The starting design was a 79-residue minibinder that lay with two helices against a GIY-YIG domain-containing protein from Vibrionaceae. All structures and binding changes described here are computational predictions, not experimental observations.

Target sequence: MHQCSVGSEWSVYLIRTRLNALYCGITNNLERRFSQHQLGKGAKALRGKGPLVLEWSYPVGDKSTALKIERHIKSLPKRDKERLIKGDLCLPIDNFPY

Starting design: QLQQEERRLRRRLRILRRQIRRDIRYIRQLKAKIAAAQGDPAKLAIYRKMLQNAVRQLKYHIRDYIASRRRLAEVLAQQ

Predicted starting complex, target first:
Amino acid sequence: MHQCSVGSEWSVYLIRTRLNALYCGITNNLERRFSQHQLGKGAKALRGKGPLVLEWSYPVGDKSTALKIERHIKSLPKRDKERLIKGDLCLPIDNFPY
Amino acid sequence: QLQQEERRLRRRLRILRRQIRRDIRYIRQLKAKIAAAQGDPAKLAIYRKMLQNAVRQLKYHIRDYIASRRRLAEVLAQQ
Repeated sequence: MHQCSVGSEWSVYLIRTRLNALYCGITNNLERRFSQHQLGKGAKALRGKGPLVLEWSYPVGDKSTALKIERHIKSLPKRDKERLIKGDLCLPIDNFPY
Repeated sequence: QLQQEERRLRRRLRILRRQIRRDIRYIRQLKAKIAAAQGDPAKLAIYRKMLQNAVRQLKYHIRDYIASRRRLAEVLAQQ
């Protein structure tokens, strides 16, 4: 791994809504994307669902990798998403690019 | 069968070592962002959450690395 600049690296994240649902997304600029969601200018699924809390994030490299990991996380039952947030579960390293 | 497991474990150790180095580098970057974001509570809250998550993942990767090294030693001893 030569270099990973913060602005070019994609992250996967989990946002908690007011009614305790968890939303999974990806971005290459987490602070800007979360601010967009807070302002109601992001994903339609999050509009009107505030206050929003950023619960979990992890940088995963390129967009292709981020999309694969997003699909994996979305397929998890809520209990496992909660375990990621608490640090009791880690992303499966063998199944995704290094 | 033992040879396949050895190859899998060696690959896993390479991946984990790289991830641990990435985690450490990312944590350093986040600490710098936190220092630079003084006076911006919204940014600080985000960066601190990101840092907390990165530290938890690093701990998990280190634990996994140690377990994988132990397992590789067991596999090599059985050959």

On binder helix 1, I15 and L16 rested against the target's loop residue I93, while D23 and Y26 met target Y58 and P59 on a strand. Binder R12 and R22 formed salt bridges with target D94 and E9. Helix 2 ran from the target helix bearing L30, E31 and F34, along the target strand from L54 to Y58, to the target loop around G87 and C90.

## I46E

Binder I46, on helix 2, lay against target E31 and F34. With the I46E mutant, interaction with the target was predicted to be strongly disfavoured relative to the starting design, which remained the running best.

The mutant could not be placed reliably on the target, so its contacts are unknown. The likely problem was that glutamate removed a hydrophobic partner for target F34 while bringing a negative charge close to target E31.

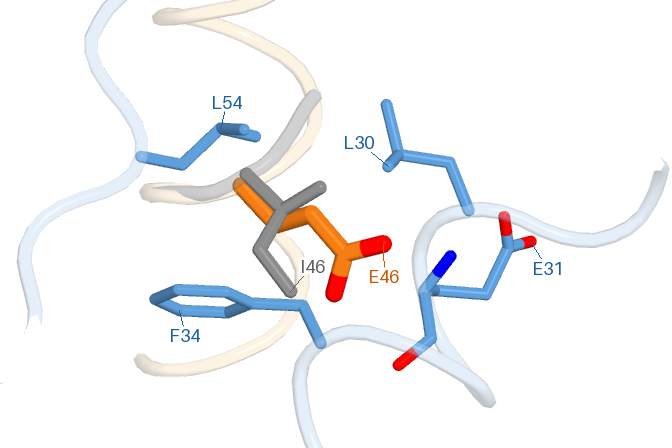
I46E overlaid on the starting design's pose, with the old side chain in gray, the new one in orange, and target L30, E31, F34 and L54 in blue. Dashes in these pictures mark polar contacts in a single prediction; the text goes by what most predictions agree on, which may be fewer bonds.

## D64E

Further along helix 2, binder D64 had no consistent contact with the target. The predicted effect of D64E on binding was neutral, and the mutation was not kept.

E64 found no stable partner either. Elsewhere, helix 1 gained contacts with target P97 and Y98, while helix 2 lost some with target E31, L54 and L89. Lengthening an unengaged side chain without changing its charge probably mattered little.

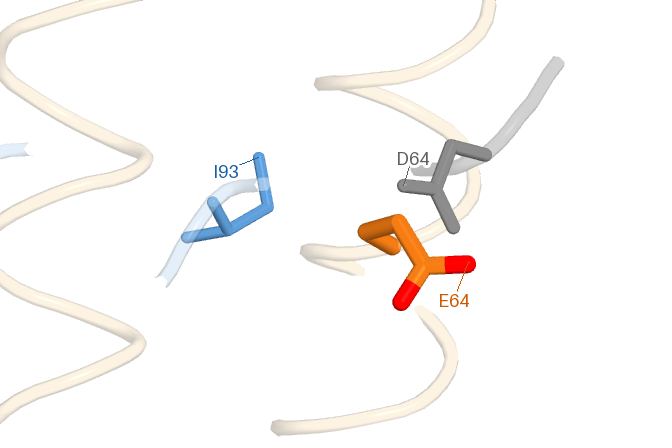
D64E, shown with target I93.

## R18L

Next came R18L, on helix 1, where the arginine only grazed target Y98. It left predicted binding essentially unchanged, so the starting design stood.

L18 made no lasting contact with the target, although there were shifts on helix 2, including a new hydrogen bond from binder Y60 to the backbone of target D88. The leucine apparently had no hydrophobic surface within easy reach.

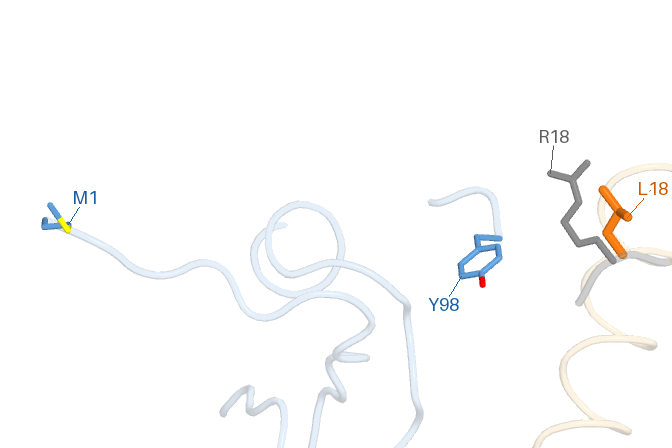
R18L, shown with target M1 and Y98.

## Q29M

Binder Q29, on helix 1, made only glancing contact with target C4. The takeaway for Q29M was that computed binding held steady, and the mutation was left out.

M29 did not settle against the target. A more hydrophobic side chain generally helps when it can be buried, and this position seemed too peripheral for that.

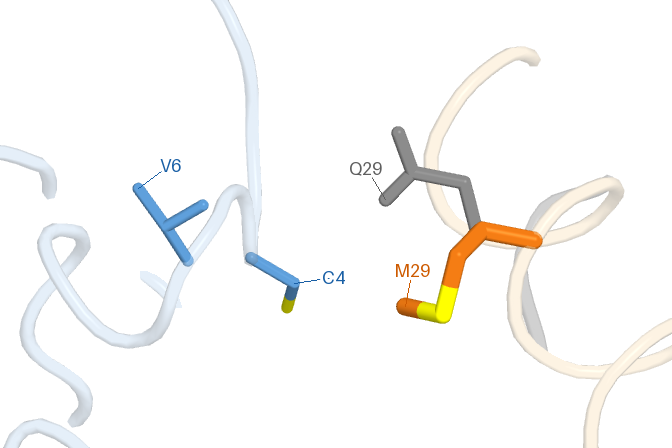
Q29M, shown with target C4 and V6.

## L16F

L16F placed an aromatic ring on helix 1, where the leucine had leaned on target I93. The mutant was predicted to bind about as tightly as the running best and did not replace it.

F16 met the same isoleucine, while on helix 2, Q57 took over from H61 against target C90. The site seemed to have room for the larger side chain but offered it no additional partner.

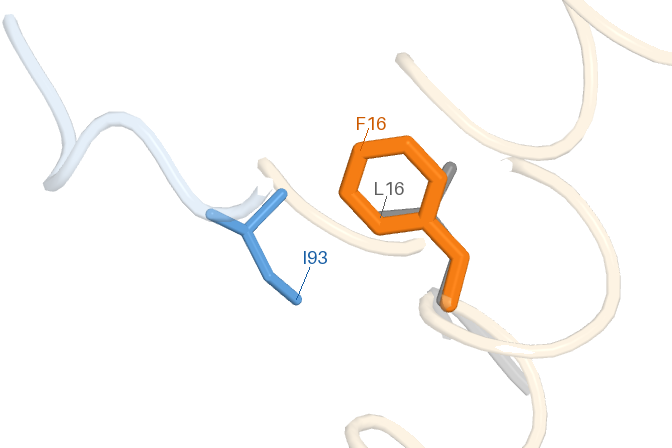
L16F, shown with target I93.

## Q29E

Q29E put an acid in place of the helix 1 glutamine that brushed target C4. With this mutant, the modelled interaction was largely unaffected, and the glutamine stayed.

Like the methionine, E29 had no regular contact with the target. Similar results for amide, hydrophobic and acidic side chains suggested that this position contributed little to binding.

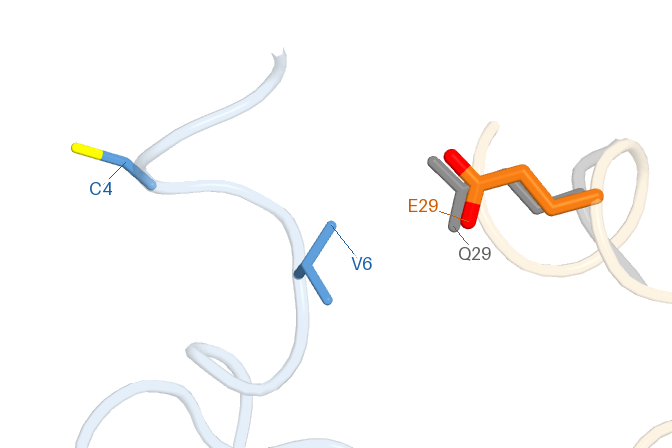
Q29E, shown with target C4 and V6.

## I15T

Binder I15, on helix 1, sat against target I93. The computed effect of I15T on binding was neutral, leaving the starting design as the running best.

T15 still reached target I93. Binder R22 gained a contact with target Y98, and binder H61 lost its contact with target C90. Threonine is branched like isoleucine and retains a methyl group, which may have preserved enough of the packing.

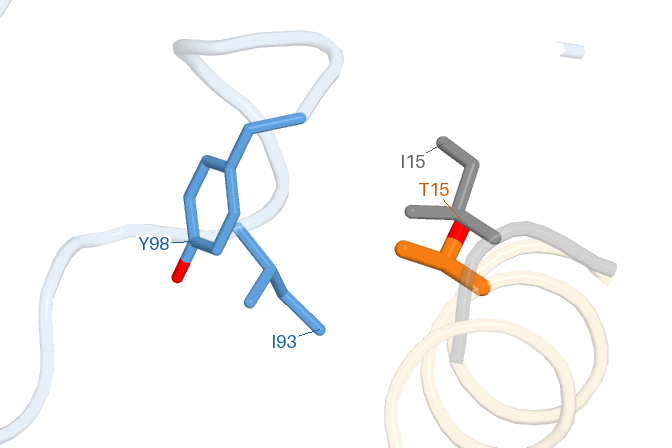
I15T, shown with target I93 and Y98.

## Q19L

Q19L altered a helix 1 glutamine that lay close to target Y58, I93 and Y98 but hardly engaged them. It helped predicted binding, and the mutant became the running best.

L19 packed against target I93 and Y98. Binder R12 also came to rest on target I93, while binder H61 let go of target C90. Leucine is similar in size to glutamine but nonpolar, so it probably suited this aliphatic and aromatic patch better than an amide that is costly to take out of water.

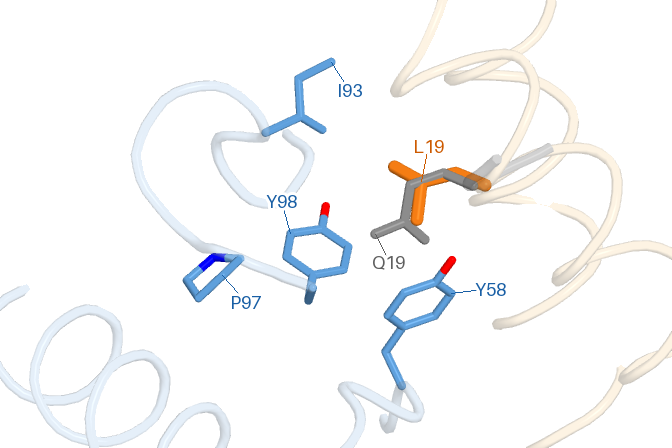
Q19L, shown with target Y58, I93, P97 and Y98.

## R11E

In the Q19L design, binder R11 on helix 1 was in marginal contact with target D94. The upshot of R11E was that predicted binding deteriorated, so the arginine was retained.

E11 lay against target Y98, but that new contact evidently did not offset the cost. Charge was the likely cause: electrostatic forces act without close contact, and the reversal would have turned attraction to target D94 into repulsion.

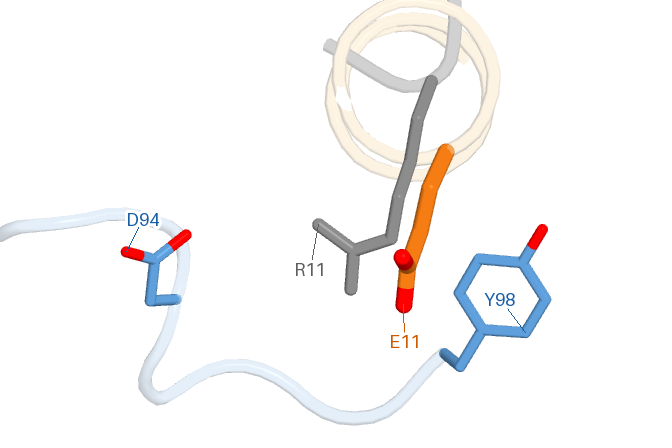
R11E, shown with target D94 and Y98.

## N53S

N53S shortened a helix 2 side chain that rested on target W56. The complex with this mutant was predicted to be tighter than that with the running best, and Q19L/N53S was carried forward.

S53 kept the contact with target W56 and added a hydrogen bond to the backbone of target S57. A turn away, binder Q57 gained a hydrogen bond to the backbone of target L89 and a contact with target C90, although binder K49 no longer packed against target E55. The small serine plausibly let the helix fit the strand better while placing its hydroxyl within reach of the backbone.

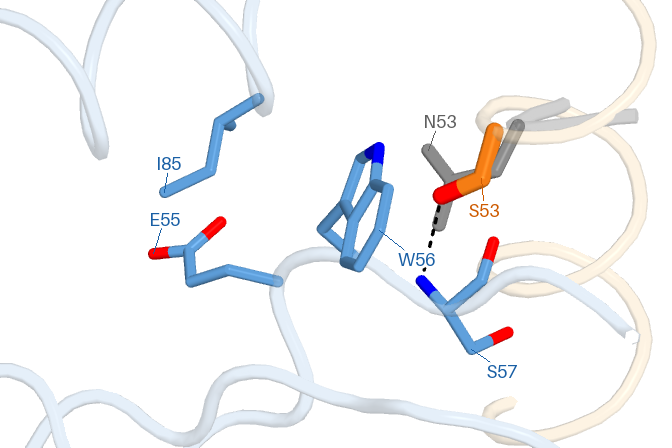
N53S, shown with target E55, W56, S57 and I85.

## Y60W

Binder Y60, on helix 2, lay across the target loop at D88, L89 and C90. Under Y60W, the interaction was predicted to be about the same, and Q19L/N53S remained the running best.

W60 covered the same residues and formed a hydrogen bond to the backbone of target G87. Among other shifts, binder Q57 moved its hydrogen bond from the backbone of target L89 to that of L91, and binder R18 lost one to the backbone of target Y98. Either ring seemed to suit the loop, and the gains and losses may have cancelled.

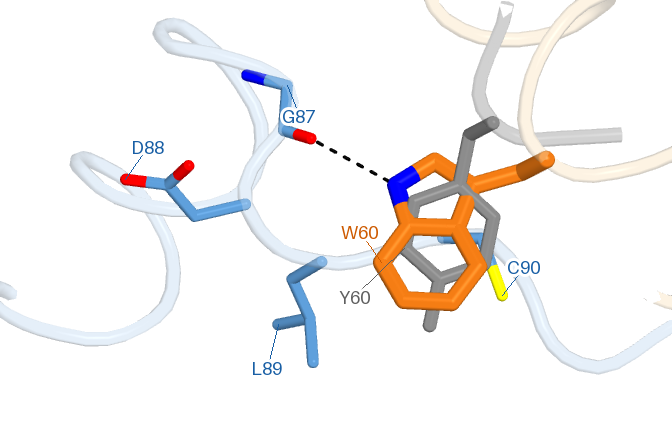
Y60W, shown with target G87, D88, L89 and C90.

## L30V

The binder's own L30, on helix 1, had no persistent contact with the target. The effect of L30V on modelled binding was neutral, and it was not adopted.

V30 also stayed clear of the target, which probably explained the tolerance. Binder K49 picked up a hydrogen bond to the backbone of target L54, with no evident benefit.

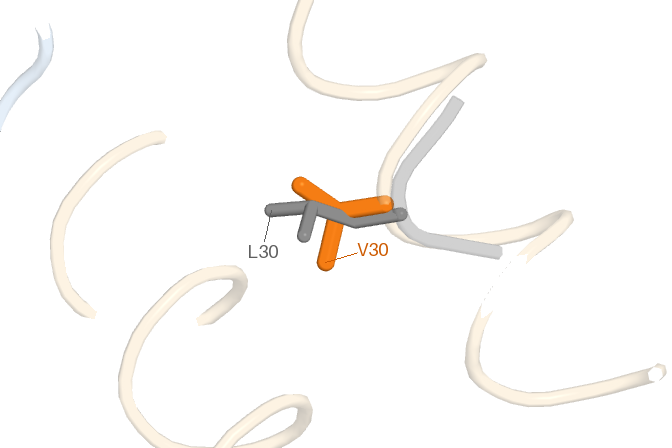
L30V on the binder, with no target residue near enough to be drawn.

## L19I

L19I revisited the helix 1 leucine that nestled against target I93 and Y98. It made no appreciable difference to predicted binding, and leucine was kept.

I19 held both contacts, and binder H61 now touched target Y58 and C90. Since the two isomers performed alike, hydrophobic character at about this size appeared to matter more than the position of the branch.

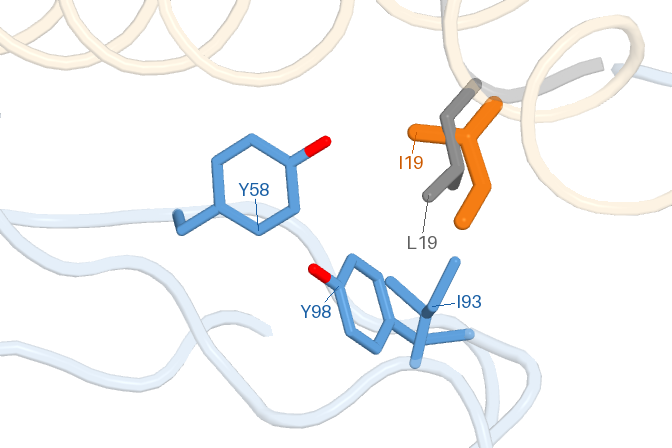
L19I, shown with target Y58, I93 and Y98.

## R22A

In the running best, R22 on helix 1 donated a hydrogen bond to the backbone of target P59. The takeaway for R22A was that predicted binding held steady, and the running best did not change.

A22 lost that bond and made no consistent contact in its place. The bond was probably worth little, as is common for a long, flexible side chain that can interact with water instead.

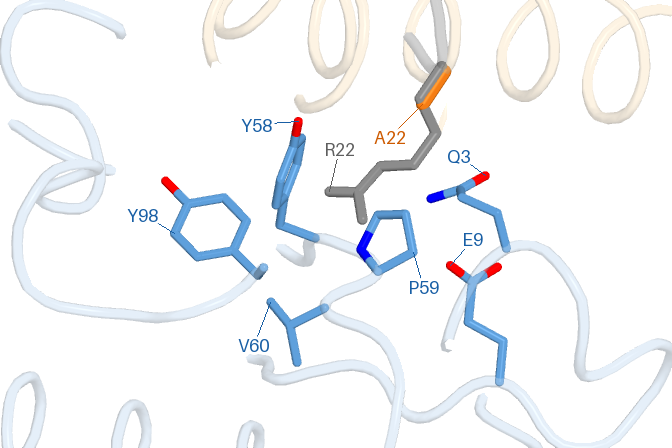
R22A, shown with target Q3, E9, Y58, P59, V60 and Y98.

## Y26Q

Y26Q removed the helix 1 ring that lay on target P59. The resulting complex was computed to be about as tight as that of the running best, and the tyrosine stayed.

Q26 only skimmed target P59, and binder D23 lost its hydrogen bond and packing with target Y58. Binder R22, however, settled against both target residues and may have compensated. At target Y98, a backbone hydrogen bond from binder R18 disappeared and a contact from binder I15 appeared.

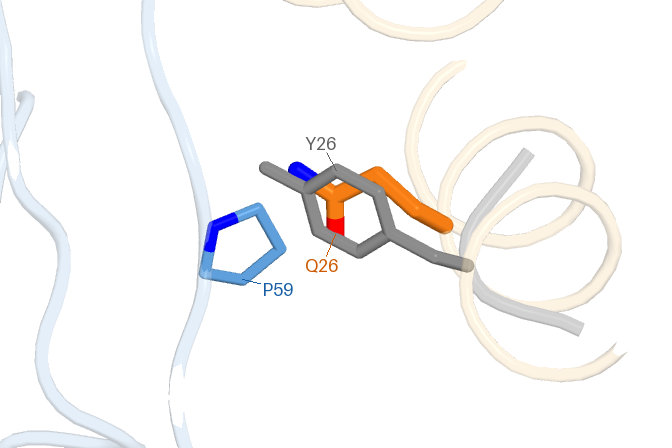
Y26Q, shown with target P59.

## R22I

R22I put a branched hydrophobic residue in place of the helix 1 arginine that bonded to the backbone of target P59. With this mutant, interaction was predicted to be disfavoured, and the mutation was dropped.

I22 scarcely reached target P59, while binder R18 and H61 gained contacts with target Y98 and Y58, respectively. The missing hydrogen bond did not explain the result, because alanine had lost it without penalty. Isoleucine's rigid bulk may have fitted poorly here, but the contacts did not establish a cause.

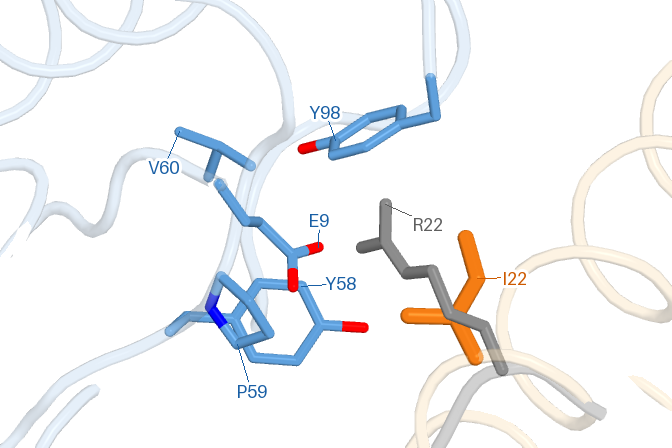
R22I, shown with target E9, Y58, P59, V60 and Y98.

## The overall best and what the target wants

The overall best was Q19L/N53S. It was predicted to bind far better than the starting design, and its interface was modelled with confidence.

Final design: QLQQEERRLRRRLRILRRLIRRDIRYIRQLKAKIAAAQGDPAKLAIYRKMLQSAVRQLKYHIRDYIASRRRLAEVLAQQ

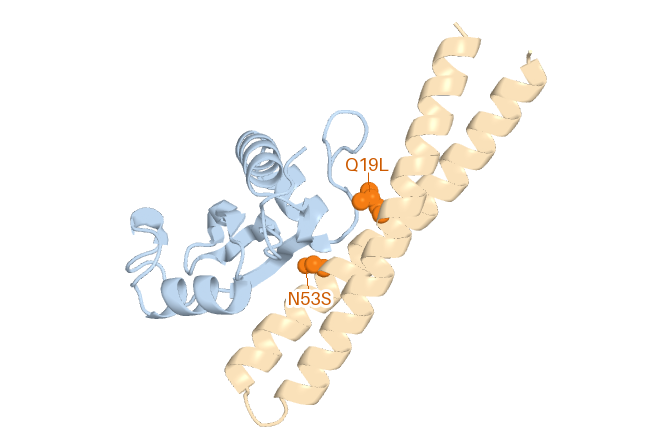
The whole final complex, with the target in pale blue, the binder in pale orange, and the side chains changed by Q19L/N53S as orange spheres.

On helix 1, the predictions favoured an aliphatic side chain at position 19, either leucine or isoleucine, to meet target I93 and Y98. Binder positions 15 and 16 shared the packing on target I93 and accepted threonine and phenylalanine, respectively. Near target D94, arginine was preferred to glutamate at binder position 11, and binder R12 supplied a salt bridge.

On helix 2, they favoured hydrophobic isoleucine over glutamate at position 46, against target E31 and F34, and the smaller serine over asparagine at position 53, where it could bond to the target strand's backbone. Tyrosine and tryptophan served equally at binder position 60, over the target loop from D88 to C90. Binder K43, Y47, K49, M50, R56 and Q57 also lined the interface, as did D23 on helix 1, but these were never varied.

Substitutions at binder positions 18, 26, 29, 30 and 64 offered no predicted gain, and an extra hydrogen bond was not in itself a sign of improvement. The changes the predictions argued against were isoleucine at binder position 22 and glutamate near the target's own acidic residues, at binder position 11 and above all at position 46.